# Fitting a minibinder to a MarR family regulator

How can a small protein grip a surface that mixes acidic and basic side chains, exposed nonpolar patches and the open edge of a β-strand? This site on a MarR family transcriptional regulator from Halobacteria poses that problem. Each polar group buried there gives up water and needs a partner in return.

Target sequence: MTDFSDPRPPLPEWILDAYDVLCTHSFNSAANEDSQSIPREEAIEVLCSSDELALEPEDATHAVSRLIERGYFYEVDSELRVTIPEE

Starting minibinder, 94 residues: GPLVKARVVRRNGRIRAEGSSPRIVRIVREAMERFREVERIVATLRMVDGAPMVAVRMRSLKGRRARTAIPADSPERFRRYLIMVIRALVRARQ

Folding the sequences together gives this model.
Amino acid sequence: MTDFSDPRPPLPEWILDAYDVLCTHSFNSAANEDSQSIPREEAIEVLCSSDELALEPEDATHAVSRLIERGYFYEVDSELRVTIPEE
Amino acid sequence: GPLVKARVVRRNGRIRAEGSSPRIVRIVREAMERFREVERIVATLRMVDGAPMVAVRMRSLKGRRARTAIPADSPERFRRYLIMVIRALVRARQ
Repeated sequence: MTDFSDPRPPLPEWILDAYDVLCTHSFNSAANEDSQSIPREEAIEVLCSSDELALEPEDATHAVSRLIERGYFYEVDSELRVTIPEE
Repeated sequence: GPLVKARVVRRNGRIRAEGSSPRIVRIVREAMERFREVERIVATLRMVDGAPMVAVRMRSLKGRRARTAIPADSPERFRRYLIMVIRALVRARQ
């Protein structure tokens, strides 16, 4: 097993695109919270309504699950939070 | 089935810890000693598309829950990410 420059497994491109959309949305939505959380249901809605992605609900659900399972987000009480690799 | 690397539970004010990885057990136990609001942490080894990950699930004494997955390459990274998620677990409020 080799050491990677990013310790997390790589994502398929379409899921990486979803990650970028959600990170952008999370930053824009953080005005009145401890930074960067997004309800899971809102994340799915954002992915489905994105002009760039327009994912079907099943694909949006899958993308969120993969992001959590690969360490790109973590979840607290159905709120997704961006995993910060260094801190 | 998934390999349980650590299962650490607070019961009646006492911490009970077990698991297949003494190092991971120690890290989780130390975190739970520091953060008294945490009731239970379970860390399991999972293969995600061929990549080994430590899946972590947590529960607070107030019934809040968290889950994450951490690459299985470094105990120090595991500790850092674990603490990050615990902080969110104990701070998250409605």

The structures and binding effects described here are model predictions, not experimental findings.

The binder lays its fifth strand along the target's Tyr74 to Asp77, with its second helix on one side and its third and fourth strands on the other. All mutations are in the binder. Each design is compared with the template, the best design so far.

## The paired strands and their flanks

What happens with glutamine in place of Arg65, arginine in place of Ala66 and lysine in place of Arg80? Arg65 makes backbone hydrogen bonds with the target's Asp77, Ala66 rests on its Val76, and Arg80 grazes its Glu86. The design is predicted to bind far more weakly. No reliable pose emerges, though crowding of the paired strands by the new arginine is a plausible cause.

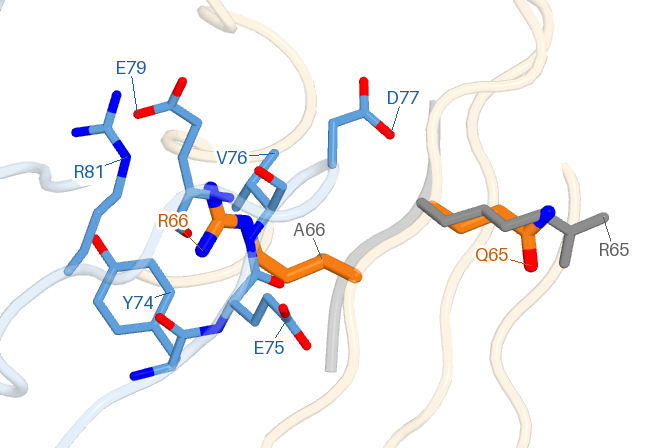
Arginine in place of Ala66 and glutamine in place of Arg65, overlaid on the template's pose near the target's Val76 and Asp77, with old side chains gray, new ones orange and target residues blue. Throughout, dashed lines are the polar contacts of just the one model drawn; a bond that most other predictions lack is treated as absent in the text.

How about arginine in place of Val48, asparagine in place of Arg67 and histidine in place of Arg80? Val48 lies against the target's Glu69 and Arg70, Arg67 forms a salt bridge with its Glu75, and Arg80 skims its Glu86. Predicted affinity is lower. Arg48 pairs with the target's Glu69 but leaves its Arg70, while Asn67 holds its Glu75 by hydrogen bonds alone. The new ion pair may not repay those losses.

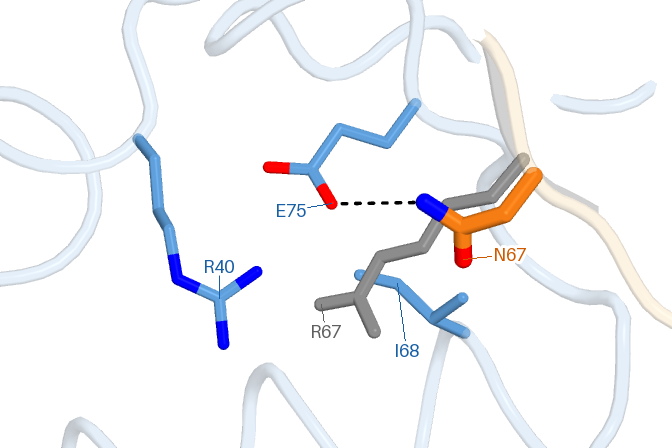
Asparagine in place of Arg67, near the target's Arg40, Ile68 and Glu75.

Can the binder take serine in place of Asp73, phenylalanine in place of Met84 and glutamine in place of Val85? Asp73, in a loop, hardly reaches the target's Pro7, while the other two, on the second helix, press on its Tyr74. The predicted effect is strongly negative. Without a dependable pose, we can only suspect that a rigid ring or a polar amide fits poorly against that tyrosine.

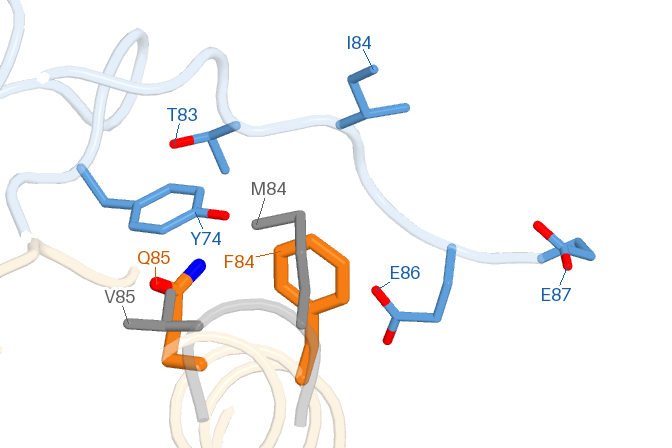
Phenylalanine in place of Met84 and glutamine in place of Val85, beside the target's Tyr74, Thr83 and Ile84.

What does lysine in place of Arg77 do to a helix position that leans on the target's Pro7? Predicted affinity is essentially unchanged, and the template stays. The lysine finds no steady partner and neighboring proline contacts lapse, suggesting that this edge contributes little.

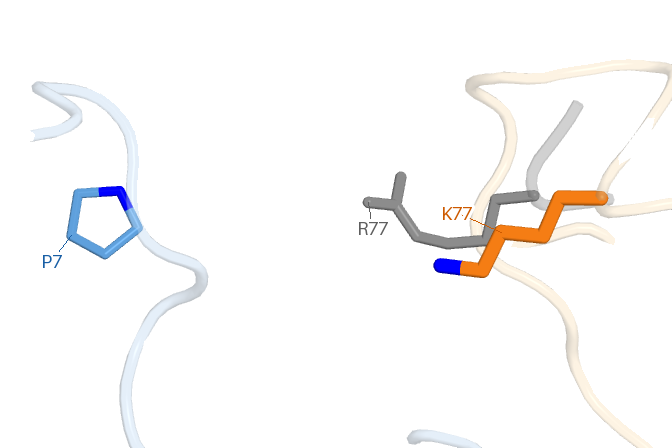
Lysine in place of Arg77, near the target's Pro7.

What follows from isoleucine in place of Lys5, arginine in place of Met53 and isoleucine in place of Val85? Lys5 has no lasting target contact, Met53 covers the target's Pro9 and Arg70, and Val85 meets its Tyr74. Together they are predicted to weaken binding greatly. The pose is uncertain, but Arg53 could bring repulsion to an already basic patch.

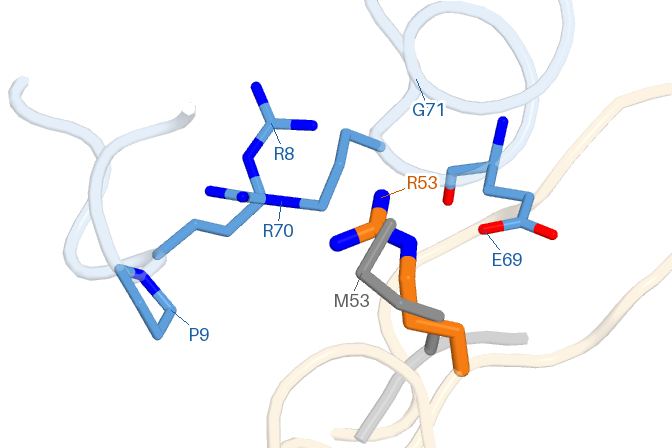
Arginine in place of Met53, near the target's Arg8, Pro9 and Arg70.

And isoleucine in place of Thr68, a fifth-strand residue that sits on the target's Tyr74? This design is predicted to bind more tightly and becomes the template. Ile68 meets the same ring, while the binder's Ala51 shifts from the target's Pro9 to its Arg8. Both side chains are β-branched and suit a strand, but isoleucine probably covers the ring better, with no hydroxyl to bury.

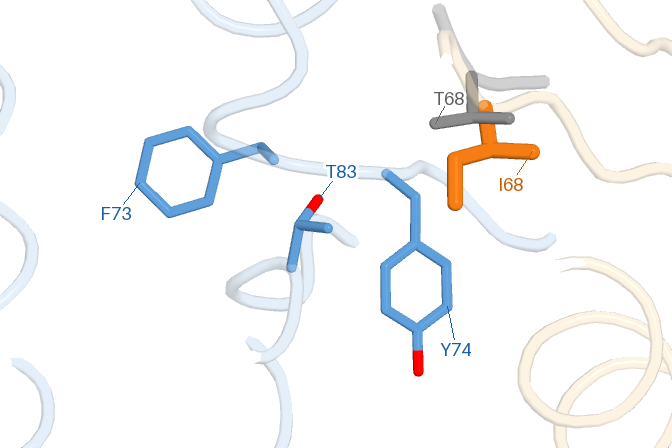
Isoleucine in place of Thr68, with the target's Phe73, Tyr74 and Thr83.

What if we put threonine in place of Met53, glutamine in place of Arg65 and threonine in place of Ile68? The old residues engage the target's Arg70, Asp77 and Tyr74, respectively. The combination is predicted to diminish binding. Gln65 keeps the backbone hydrogen bonds, but Thr53 loses the target's Arg70 and Thr68 only brushes its Tyr74. Thinner packing is the likely cost.

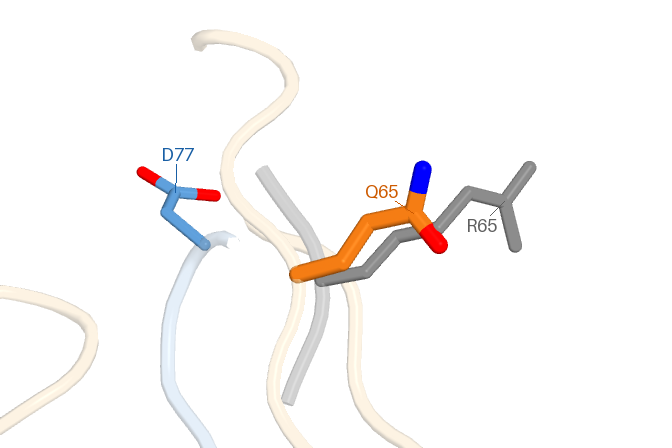
Glutamine in place of Arg65, opposite the target's Asp77.

How does the binder fare with proline in place of Arg64, glycine in place of Ala66 and threonine in place of Val85? Arg64 forms a salt bridge with the target's Asp77, Ala66 touches its Val76, and Val85 its Tyr74. Predicted binding holds level, and the mutations are not kept. The salt bridge goes, but the binder's Ala88 and Leu89 settle onto the target's Val76, perhaps compensating.

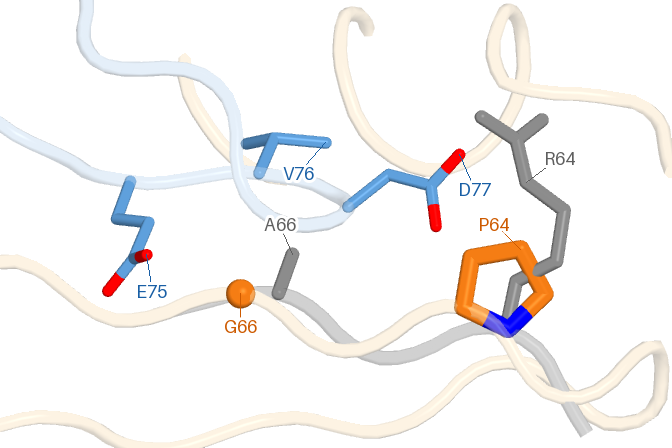
Proline in place of Arg64 and glycine in place of Ala66, along the target's Glu75, Val76 and Asp77.

## The loops and the second helix

Does alanine in place of Ser21 matter, in a loop with no steady target contact? The predicted effect is negligible, so the template stands. The alanine also stays clear of the target.

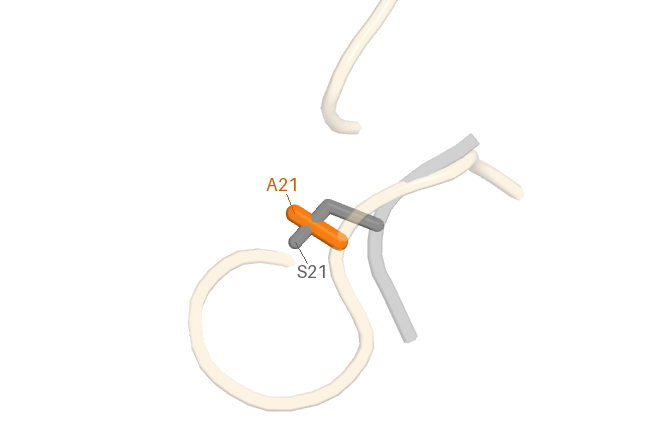
Alanine in place of Ser21, with no target residue close enough to draw.

What comes of proline in place of Arg36, asparagine in place of Tyr81 and aspartate in place of Ala88? Arg36 has no target partner, Tyr81 lies on the target's Thr83 and Ile84, and Ala88 on its Arg81. Binding is predicted to be weaker. Asp88 gains a salt bridge to the target's Arg81 and a hydrogen bond to its Tyr74, but Asn81 scarcely reaches its Thr83. Losing the ring, or stripping water from the aspartate, may outweigh the gains.

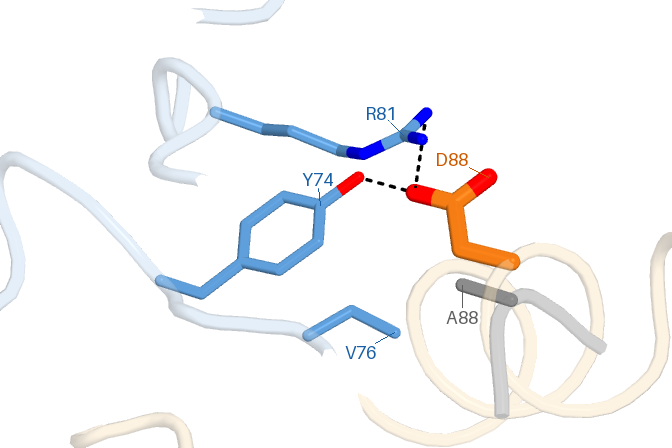
Aspartate in place of Ala88, among the target's Tyr74, Val76 and Arg81.

What about aspartate in place of Val48, isoleucine in place of Asp49 and histidine in place of Gly63? Val48 contacts the target's Glu69 and Arg70, Asp49 forms salt bridges with its Arg66 and Arg70, and Gly63 has no partner. Predicted affinity hardly moves, and the template is retained. Asp48 disengages, while Ile49 rests on the target's Pro9 and Arg70. Nonpolar packing may substitute for exposed ion pairs here.

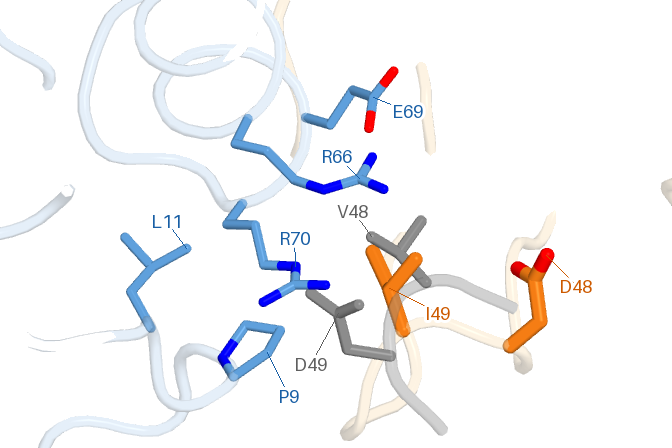
Isoleucine in place of Asp49 and aspartate in place of Val48, near the target's Pro9, Arg66, Glu69 and Arg70.

## The sheet and the helix beside it

How do leucine in place of Val48, arginine in place of Ala66 and lysine in place of Pro71 play out? Val48 meets the target's Glu69 and Arg70, Ala66 its Val76, and Pro71 just reaches its Arg8. Predicted affinity is much lower. No trustworthy pose is found, as before with arginine at binder position 66, adding to the suspicion of crowding.

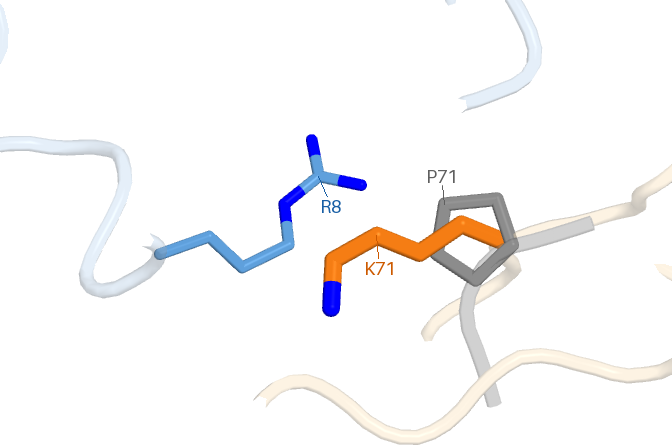
Lysine in place of Pro71, overlaid on the template's pose near the target's Arg8.

What would you expect from glutamine in place of Arg65, isoleucine in place of Ala88 and phenylalanine in place of Leu89? Arg65 bonds to the target's Asp77, Ala88 touches its Arg81, and Leu89 grazes its Val76. The predicted effect is negative. Gln65 preserves the backbone bonds and Ile88 adds packing on the target's Tyr74 and Val76, so the contacts do not explain the loss.

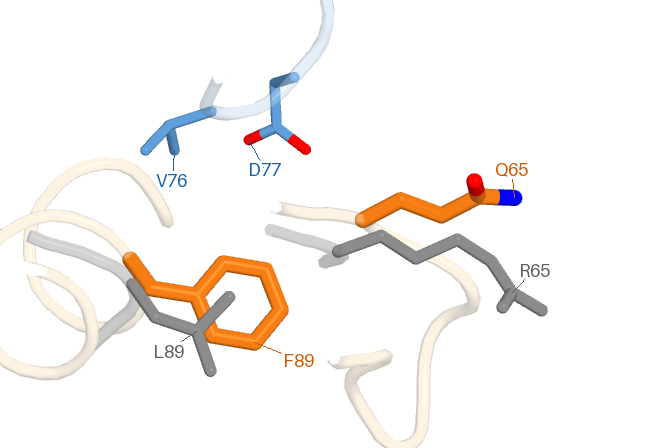
Glutamine in place of Arg65 and phenylalanine in place of Leu89, near the target's Val76 and Asp77.

Where do asparagine in place of Asp49, lysine in place of Arg67 and threonine in place of Tyr81 lead? Asp49 pairs with the target's Arg66 and Arg70, Arg67 with its Glu75, and Tyr81 covers its Thr83 and Ile84. This design is predicted to bind much more weakly. Lys67 keeps its salt bridge, but Asn49 and Thr81 make only glancing contact, probably loosening both flanks at once.

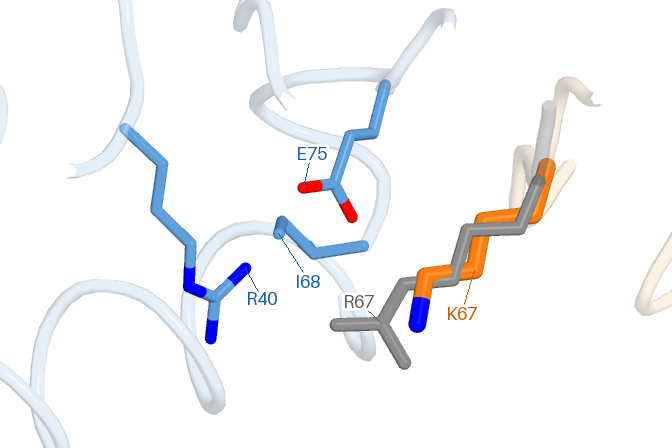
Lysine in place of Arg67, near the target's Arg40, Ile68 and Glu75.

What changes with methionine in place of Ala55, glutamate in place of Arg80 and tryptophan in place of Tyr81? Ala55, on the fourth strand, has no steady partner, Arg80 pairs with the target's Glu87, and Tyr81 rests on its Thr83 and Ile84. The set is predicted to boost binding and is carried forward as the template. Met55 reaches the target's Glu69, Trp81 spreads over its Thr83 and Pro85, and Glu80 disengages. Broader packing likely helps, though no single mutation can be credited.

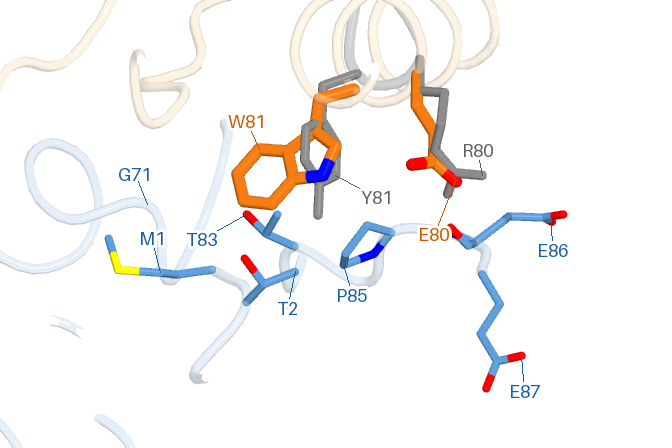
Tryptophan in place of Tyr81 and glutamate in place of Arg80, near the target's Thr83, Pro85 and Glu87.

Does valine in place of Ala51, which touches the target's Arg8, make a difference? Predicted affinity is about the same, and alanine stays. The valine rests on the target's Pro9 instead, apparently an even trade.

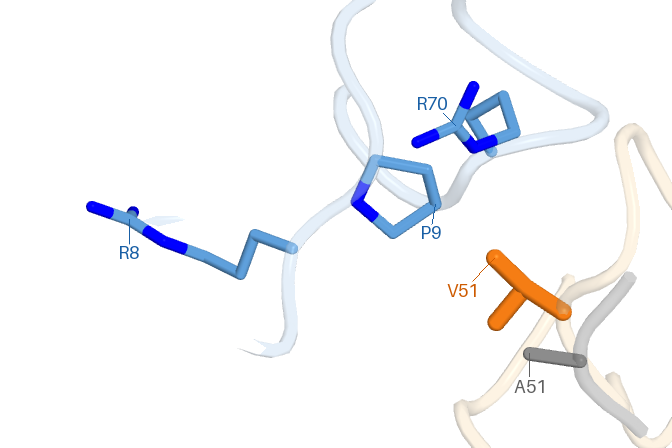
Valine in place of Ala51, beside the target's Arg8, Pro9 and Arg70.

What results from leucine in place of Ala66, isoleucine in place of Ala69 and tyrosine in place of Met84? The old residues sit on the target's Val76, Glu69 and Tyr74, respectively. The mutations are predicted to diminish binding sharply. All remain in contact, and Tyr84 adds a hydrogen bond to the backbone of the target's Ile84. Yet the binder's Val48, Asp49 and Met53 stop packing on the target's Arg70, as if the added bulk tilts the binder.

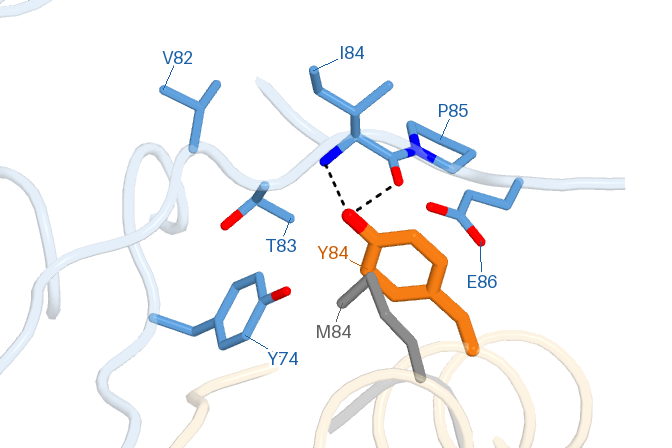
Tyrosine in place of Met84, near the target's Tyr74, Ile84 and Pro85.

How about arginine in place of Glu80, histidine in place of Trp81 and aspartate in place of Ala88? Glu80 is unengaged, Trp81 covers the target's Thr83 and Pro85, and Ala88 skims its Tyr74, Val76 and Arg81. Predicted affinity is lower. Asp88 again bonds to the target's Tyr74 and Arg81, but His81 makes little contact and the binder's Met55 leaves the target's Glu69. Polar gains again seem insufficient to replace a large ring.

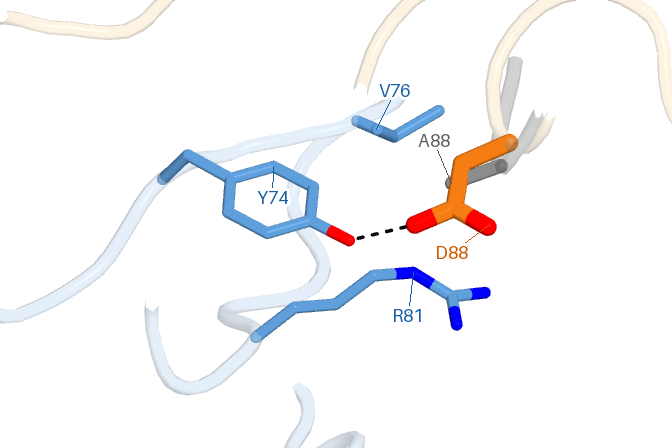
Aspartate in place of Ala88, facing the target's Tyr74, Val76 and Arg81.

What happens with glycine in place of Ala69, glycine in place of Arg77 and phenylalanine in place of Met84? Ala69 lies on the target's Glu69, Arg77 brushes its Thr2, and Met84 meets its Tyr74. The predicted effect is large and negative. Gly69 gains a backbone hydrogen bond to the target's Ile68, and Phe84 still touches its Tyr74. Glycine may loosen the strand and helix, or the ring may fit badly.

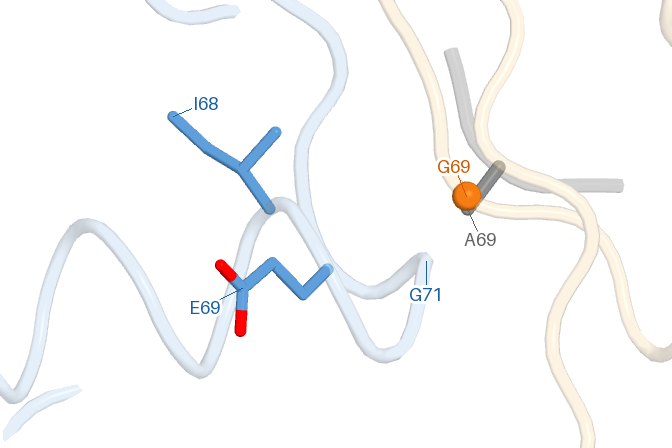
Glycine in place of Ala69, near the target's Ile68, Glu69 and Gly71.

## What this target wants

The best design overall has isoleucine in place of Thr68, methionine in place of Ala55, glutamate in place of Arg80 and tryptophan in place of Tyr81. It is predicted to bind far more tightly than the starting design, with a confidently modelled interface.

Its sequence: GPLVKARVVRRNGRIRAEGSSPRIVRIVREAMERFREVERIVATLRMVDGAPMVMVRMRSLKGRRARIAIPADSPERFREWLIMVIRALVRARQ

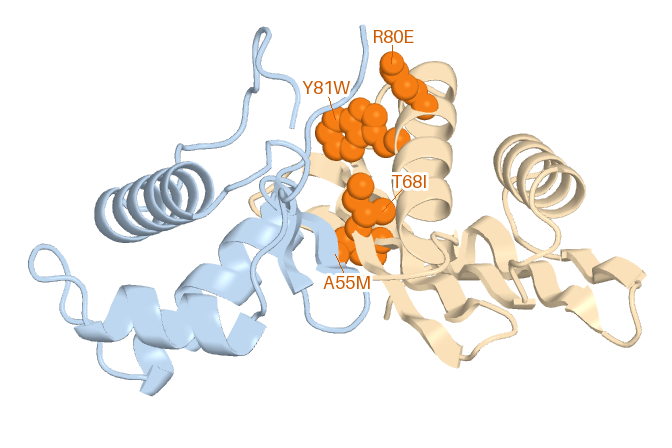
The whole final complex, with the target pale blue, the binder pale orange and side chains that differ from the start as orange spheres.

The predictions favor a binder strand whose Arg65 and Arg67 pair through their backbones with the target's Asp77 and Glu75, backed by nonpolar packing. The binder's Ile68, Met84 and Val85 surround the target's Tyr74, and isoleucine at 68 is the only gain isolated by a single mutation. On one flank, the predictions favor a large aromatic at binder position 81, over the target's Thr83 and Pro85. On the other, they favor methionines at 53 and 55 against the target's Arg70 and Glu69, with aspartate or perhaps a nonpolar residue at 49.

They disfavor bulk at binder position 66, aromatic rings at 84, smaller polar residues at 81 and glutamine at 65, although each was tried only alongside other mutations. An added salt bridge seems a poor exchange for lost packing.